# Substitutions in a nanobody designed against a thioesterase

The target is a thioesterase from Paenibacillus athensensis.

Target sequence: MEEDREQARQAQLQQLVQAAKGTFWDYLGCELIRLEDRRVVVGLTAGRHHLNLIGLVNGGVLSSLLDNAMGIIVMLARPGEKVVTTNLNVQFVAPLYEGPLIVTAELLHQSRKMMTTLGRVTDGEGRLGTLGSGSFRVI

Starting nanobody, numbered sequentially rather than by an antibody scheme: EVQLVESGGGLVQAGGSLRLSCAASGSISRILLAGWYRQAPGKQRVVVASINSFGRETYSNSVKGRFTISRDNAKNTVYLQMNSLKPEDTAVYYCWLYTLSDKFYWGQGTQVTVSS

Every structure and every effect on binding described here comes from computation, not experiment.

## Design 1: Asp102Glu

What consequence does Asp102Glu, in the binder's CDR3 loop, have for binding?

Result: Binding is predicted to become stronger.

Asp102 forms a salt bridge with target Arg34. Glutamate keeps it and also reaches target Arg39, probably thanks to its greater length. That gain appears to outweigh a close approach to the like-charged target Glu36 and the loss of binder Asn52's hydrogen bond to target Glu31. This design becomes the running best.

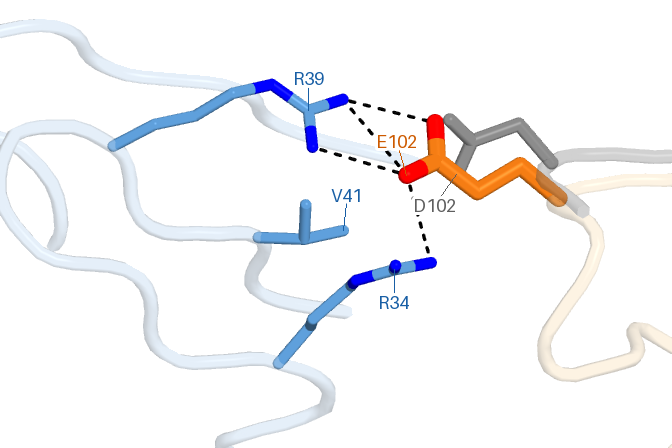
Asp102Glu, with the old side chain in gray, the new one in orange, and target Arg34, Arg39 and Val41 in blue. Each close-up shows one of several predicted models, with close polar atoms joined by dashes; the text goes by what most predictions agree on, which may be fewer bonds.

## Design 2: Asn52Thr

Does Asn52Thr, in CDR2, strengthen the binder's hold on the target?

Result: No, predicted binding stays roughly where it was.

Threonine rests against target Glu31 as asparagine does, so one small polar residue seems to stand in for the other here. Binder Arg56 gains packing and a salt bridge with that glutamate, without a net benefit. The running best keeps Asn52.

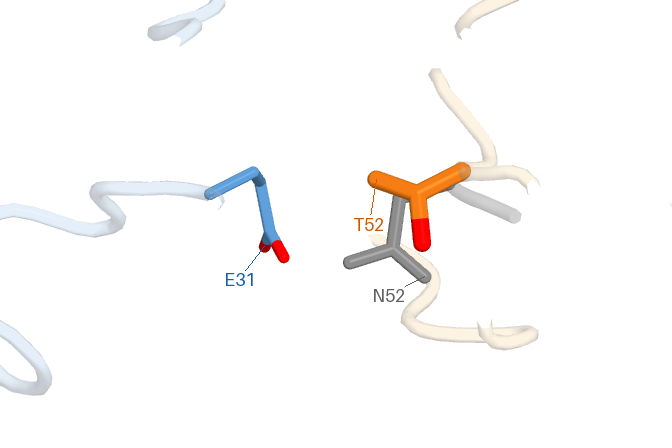
Asn52Thr beside target Glu31.

## Design 3: Glu102Gly

Does the CDR3 variant Glu102Gly still hold onto the target as well as the running best?

Result: No, it is predicted to hold on less well.

The salt bridges to target Arg34 and Arg39 disappear, and glycine makes no lasting contact in their place. This suggests that the acidic side chain is valuable beside these arginines. Glu102 stays.

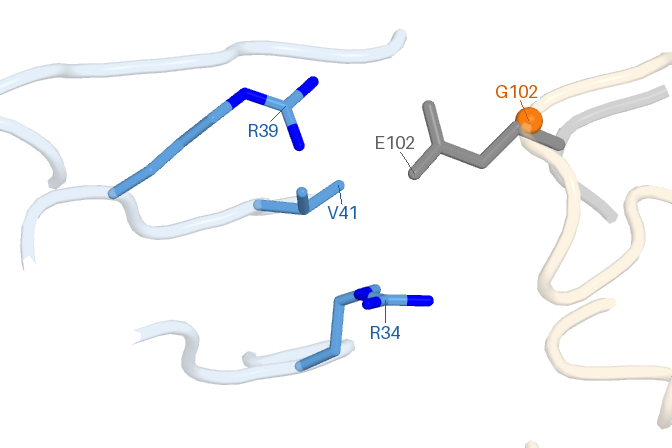
Glu102Gly with target Arg34, Arg39 and Val41.

## Design 4: Leu33His and Ser50Arg

What do Leu33His in CDR1 and Ser50Arg in CDR2 together do to binding?

Result: Predicted binding becomes far weaker.

In the running best, binder Leu33 lies against target Ile33, and binder Ser50 packs and hydrogen-bonds with target Thr45. The variant cannot be placed reliably on the target, so its contacts are unknown. Histidine may suit the hydrophobic contact poorly, or arginine may be too large for serine's place, but their effects cannot be separated. Neither is kept.

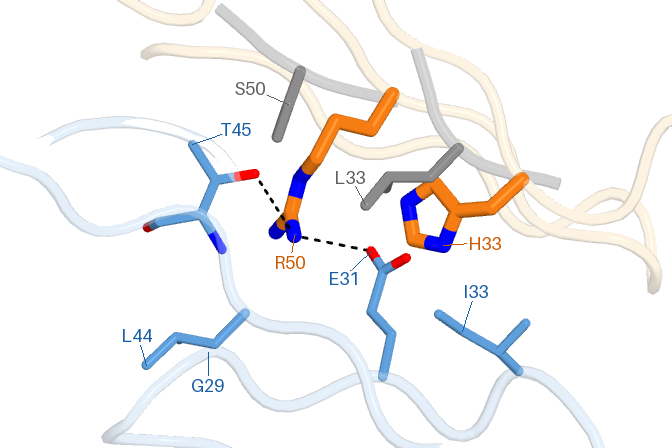
Leu33His and Ser50Arg with target Glu31, Ile33, Leu44 and Thr45.

## Design 5: Ser53Phe and Thr58Arg

Do Ser53Phe and Thr58Arg, both in CDR2, strengthen the binder's hold?

Result: Yes, the pair strengthens predicted binding.

Thr58 only grazes target Glu31, whereas Arg58 forms salt bridges with target Asp26 and Glu31 and lies against Gly29. Binder Asn52 also regains its hydrogen bond to target Glu31. Position 53 makes no persistent contact as either residue. A long, positive side chain meeting an acidic patch is a plausible explanation, although neither substitution is tested alone. Both enter the running best.

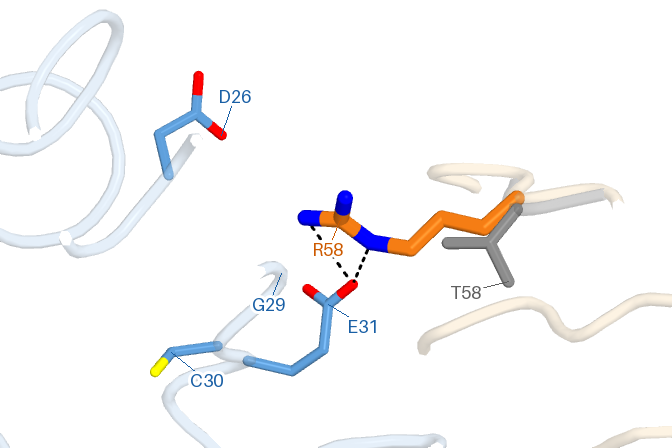
Thr58Arg with target Asp26, Gly29, Cys30 and Glu31.

## Design 6: Leu32Ala and Phe104Leu

With Leu32Ala in CDR1 and Phe104Leu in CDR3, does the binder hold on as well as before?

Result: No, its modelled hold is weaker.

Binder Leu32 sits against target Ile33, which alanine scarcely reaches. Leu104 keeps phenylalanine's contacts with target Pro100 and Gly124 but loses Ile102. Both side chains shrink, so reduced hydrophobic packing is a likely cause, though the share of each is unknown. Both substitutions are dropped.

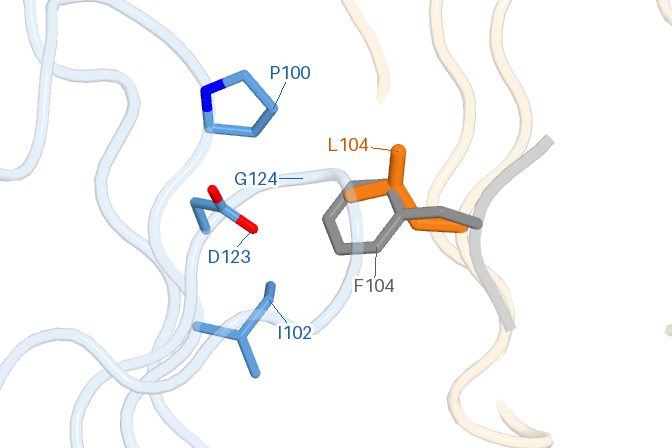
Phe104Leu with target Pro100, Ile102, Asp123 and Gly124.

## Design 7: Phe54Leu

What consequence does Phe54Leu, in CDR2, have for binding?

Result: Computed binding becomes stronger.

Phe54 presses against Leu13 and Gln14 in a target helix, while leucine only brushes these and Val17. Elsewhere, binder Phe53 gains packing with target Ile33, and binder Arg58 with target Glu31. The smaller residue may let the rest of the loop settle more closely, which would make up for its own lighter contact. Leu54 joins the running best.

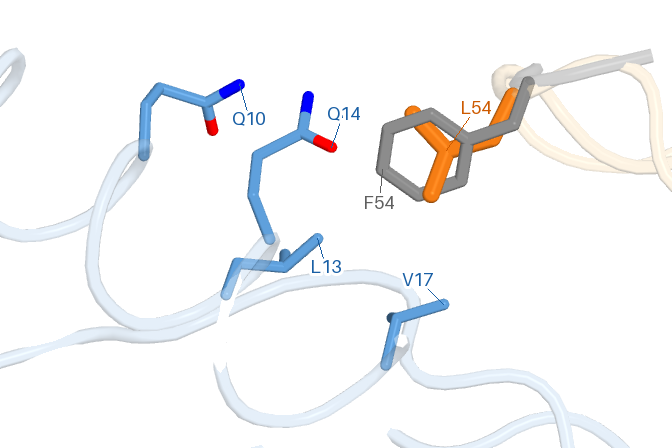
Phe54Leu with target Gln10, Leu13, Gln14 and Val17.

## Design 8: Phe104Ile

Does Phe104Ile, in CDR3, tighten the binder's hold?

Result: No, binding is predicted to stay about the same.

Isoleucine keeps the contact with target Gly124 but gives up Pro100 and Ile102, and binder Trp106 loses its packing with target Gly124. In possible compensation, binder Tyr37 meets target Gly99 and Pro100, and binder Ser50 gains a hydrogen bond to target Thr45. This tolerance hints that Leu32Ala mattered in design 6, without proving it. Phe104 stays.

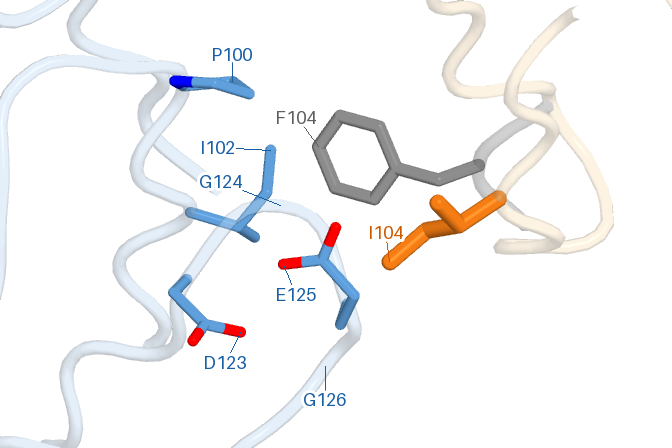
Phe104Ile with target Pro100, Ile102 and Asp123 through Gly126.

## Design 9: Phe104Tyr

Does the Phe104Tyr variant still hold onto the target as well as the running best?

Result: Yes, it is expected to hold on about as well.

Tyrosine keeps target Ile102 and Gly124, leaves Pro100, reaches Glu125 and Gly126, and hydrogen-bonds to Thr122. Binder Tyr37, Ser50 and Trp106 change contacts as in design 8. A new hydrogen bond may bring little when its partners must give up water to form it. The running best is unchanged.

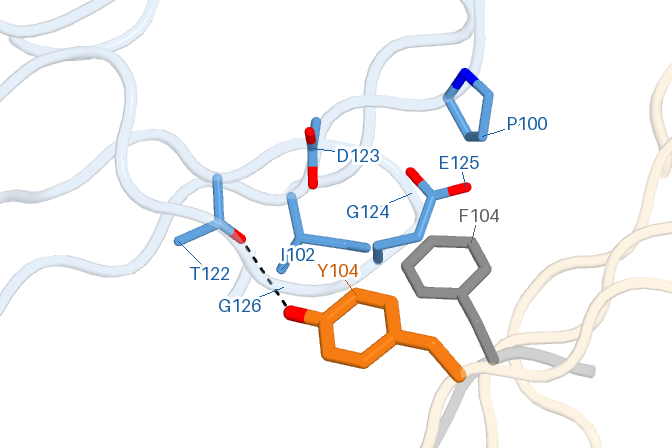
Phe104Tyr with target Pro100, Ile102 and Thr122 through Gly126.

## Design 10: Leu32Arg and Glu57Thr

How do Leu32Arg in CDR1 and Glu57Thr in CDR2 affect binding?

Result: Predicted binding is essentially unchanged.

Arginine preserves leucine's packing against target Ile33, plausibly through its hydrocarbon stem, and adds a hydrogen bond to that residue's backbone. Position 57 has no stable contact before or after. Binder Phe53 and Arg58 lose packing with target Ile33 and Glu31, respectively, which may cancel any gain. Neither substitution is carried forward.

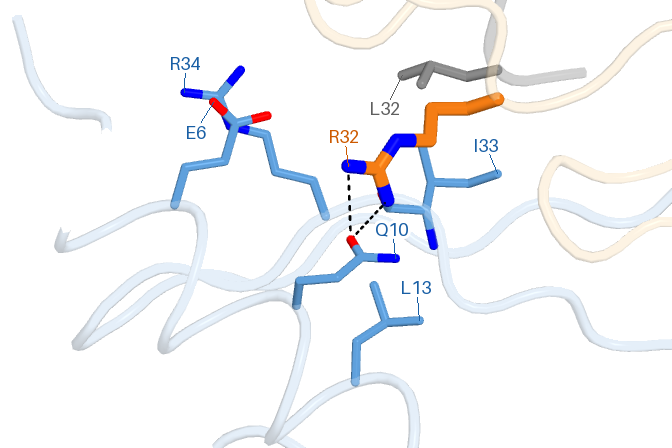
Leu32Arg with target Glu6, Gln10, Leu13, Ile33 and Arg34.

## Design 11: Phe53Ile

Does Phe53Ile, in CDR2, strengthen the binder's grip?

Result: No, predicted binding gets weaker.

In the running best, Phe53 lies against target Leu13 and Ile33. Isoleucine makes only glancing contact with target Gln10 and Ile33. Hydrophobic character alone seems insufficient, since the shorter, branched side chain lacks the ring's reach. Phe53 stays.

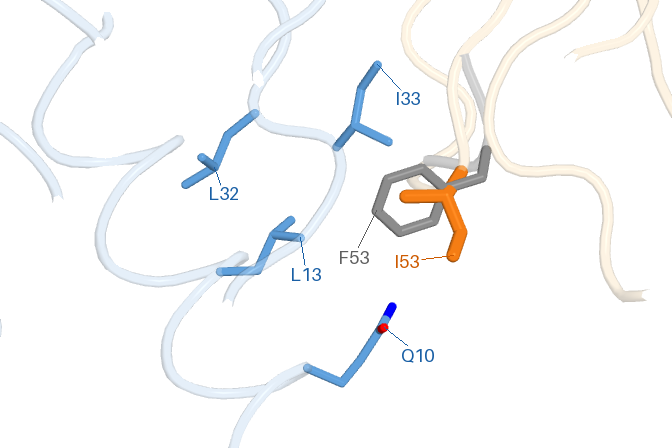
Phe53Ile with target Gln10, Leu13, Leu32 and Ile33.

## Design 12: Ser29Gly and Asn52Thr

With Ser29Gly in CDR1 and Asn52Thr in CDR2, does the binder hold on as well as before?

Result: No, it is computed to hold on less well.

Binder position 29 has no lasting target contact either way. Thr52 still touches target Glu31 but lacks asparagine's hydrogen bond. Binder Arg56 gains packing and a salt bridge with that glutamate, while binder Arg58 loses its packing there.

Asn52Thr is about neutral in design 2, where Asn52 has no such hydrogen bond to lose. The cost here could reflect the changed surroundings, or added CDR1 flexibility from glycine. Neither substitution is kept.

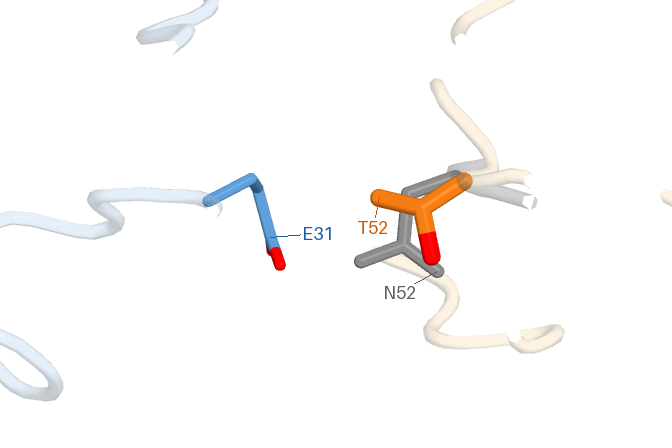
Asn52Thr next to target Glu31.

## Design 13: Leu33Phe

What consequence does Leu33Phe, in CDR1, have for binding?

Result: Binding is predicted to become weaker.

Phenylalanine keeps leucine's contact with target Ile33 and adds Gly43 and Leu44, while binder Ser50 gains a hydrogen bond to target Thr45. These contacts do not explain the decline, although the larger ring might crowd the target's strands. Leu33 stays.

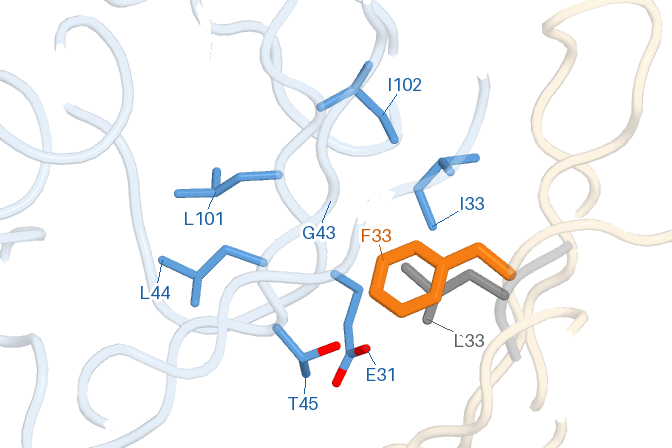
Leu33Phe with target residues including Ile33, Gly43, Leu44 and Thr45.

## Design 14: Leu100Gly

Does Leu100Gly, in CDR3, strengthen the binder's hold?

Result: No, modelled binding gets far weaker.

Leu100 makes a backbone hydrogen bond to target Arg34, whereas glycine hardly meets that residue. Binder Glu102 also loses its salt bridge to target Arg39, along with its closeness to Glu36. Glycine has the same backbone bonding groups but much more freedom, so the leucine side chain probably helps hold the loop in shape. Leu100 stays.

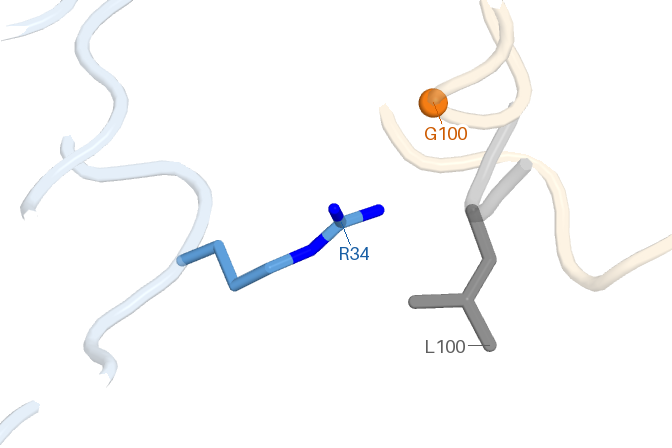
Leu100Gly beside target Arg34.

## Design 15: Trp96Met

Does the CDR3 variant Trp96Met still hold onto the target as well as the running best?

Result: No, its predicted hold is far weaker.

Both residues touch target Pro100, but methionine lacks the broad aromatic face that suits a proline ring. Binder Tyr37 gains contact with target Gly99 and Pro100, and binder Trp106 hydrogen-bonds to target Glu125.

In CDR2, however, Asn52 loses its hydrogen bond to target Glu31, and Arg58 loses both its packing there and its salt bridge to target Asp26. Such scattered changes suggest that tryptophan helps set the orientation of the whole binder. Trp96 stays.

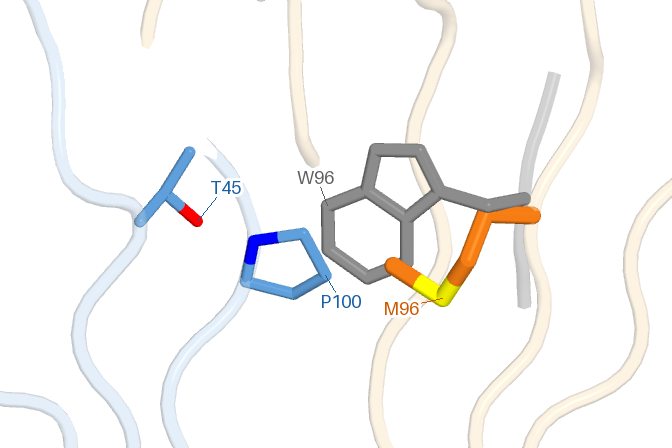
Trp96Met with target Thr45 and Pro100.

## Design 16: Arg58Tyr

What does Arg58Tyr, in CDR2, do to binding?

Result: Binding is predicted to become far weaker.

Arg58 forms salt bridges with target Asp26 and Glu31, hydrogen-bonds to the Asp26 backbone, and lies along Gly29 and Glu31. Tyrosine instead rests against target Thr45 and His49. Binder Tyr37 gains a hydrogen bond to the backbone of target Glu98 and packing with Gly99 and Pro100, but these apparently cannot replace arginine at the acidic patch. Arg58 stays.

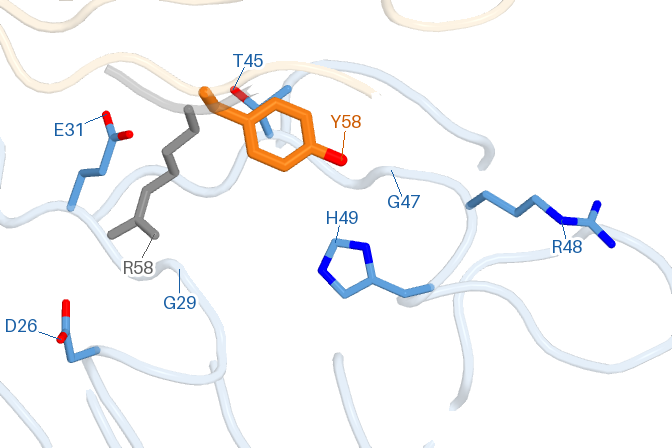
Arg58Tyr with target residues including Asp26, Glu31, Thr45 and His49.

## Design 17: Leu100Ile

Does Leu100Ile, in CDR3, strengthen the binder's grip?

Result: No, computed binding stays roughly where it was.

Isoleucine preserves the backbone hydrogen bond to target Arg34. Set beside the glycine variant, this suggests that the position needs a side chain that supports the backbone, with some latitude in its shape. The running best keeps Leu100.

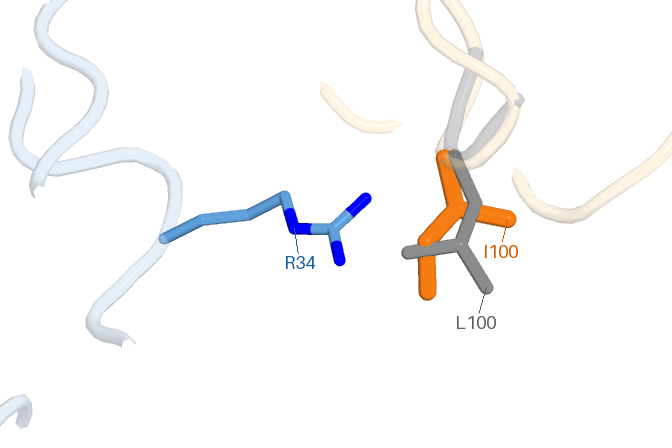
Leu100Ile beside target Arg34.

## The overall best design

Design 7 is the overall best. It carries Ser53Phe, Phe54Leu, Thr58Arg and Asp102Glu. Its interface is modelled with confidence, and its predicted binding is far stronger than that of the starting nanobody.

Final sequence: EVQLVESGGGLVQAGGSLRLSCAASGSISRILLAGWYRQAPGKQRVVVASINFLGRERYSNSVKGRFTISRDNAKNTVYLQMNSLKPEDTAVYYCWLYTLSEKFYWGQGTQVTVSS

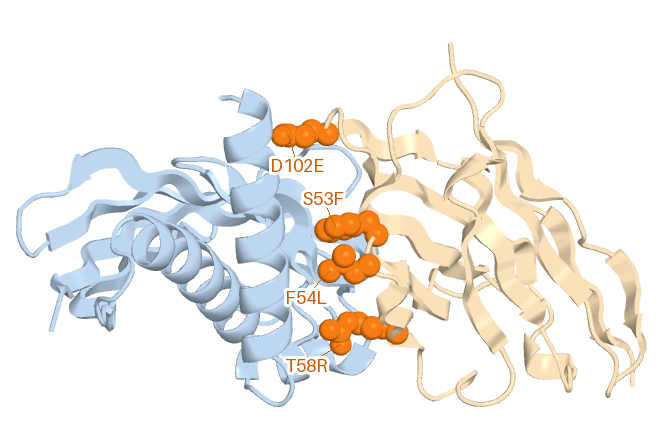
The final complex, with the target in pale blue, the binder in pale orange, and side chains that differ from the start as orange spheres.

## What this target wants from a binder

The predictions favor complementary charges: arginine at binder position 58 for target Asp26 and Glu31, supported by binder Asn52 and Arg56, and glutamate at binder position 102 for target Arg34 and Arg39.

Around target Ile33 and the nearby helix, they favor hydrophobic side chains of particular sizes. Leucine fares better than phenylalanine at binder positions 33 and 54, while phenylalanine fares better than isoleucine at 53. Position 32 seems to need enough length to reach target Ile33, though that evidence comes only from paired substitutions.

In CDR3, they favor tryptophan at 96 against target Pro100, and leucine or isoleucine at binder position 100 to sustain the backbone bond to target Arg34. Position 104 accepts phenylalanine, tyrosine or isoleucine. Binder Tyr98 and framework residues Val46, Val47 and Trp106 also line the interface, but their preferences are untested.

The predictions argue against glycine at binder positions 100 and 102, methionine at 96, tyrosine at 58, and the pairing of His33 with Arg50. They also warn against judging a side chain by its own contacts alone, since a residue that touches the target less may let its neighbors fit better.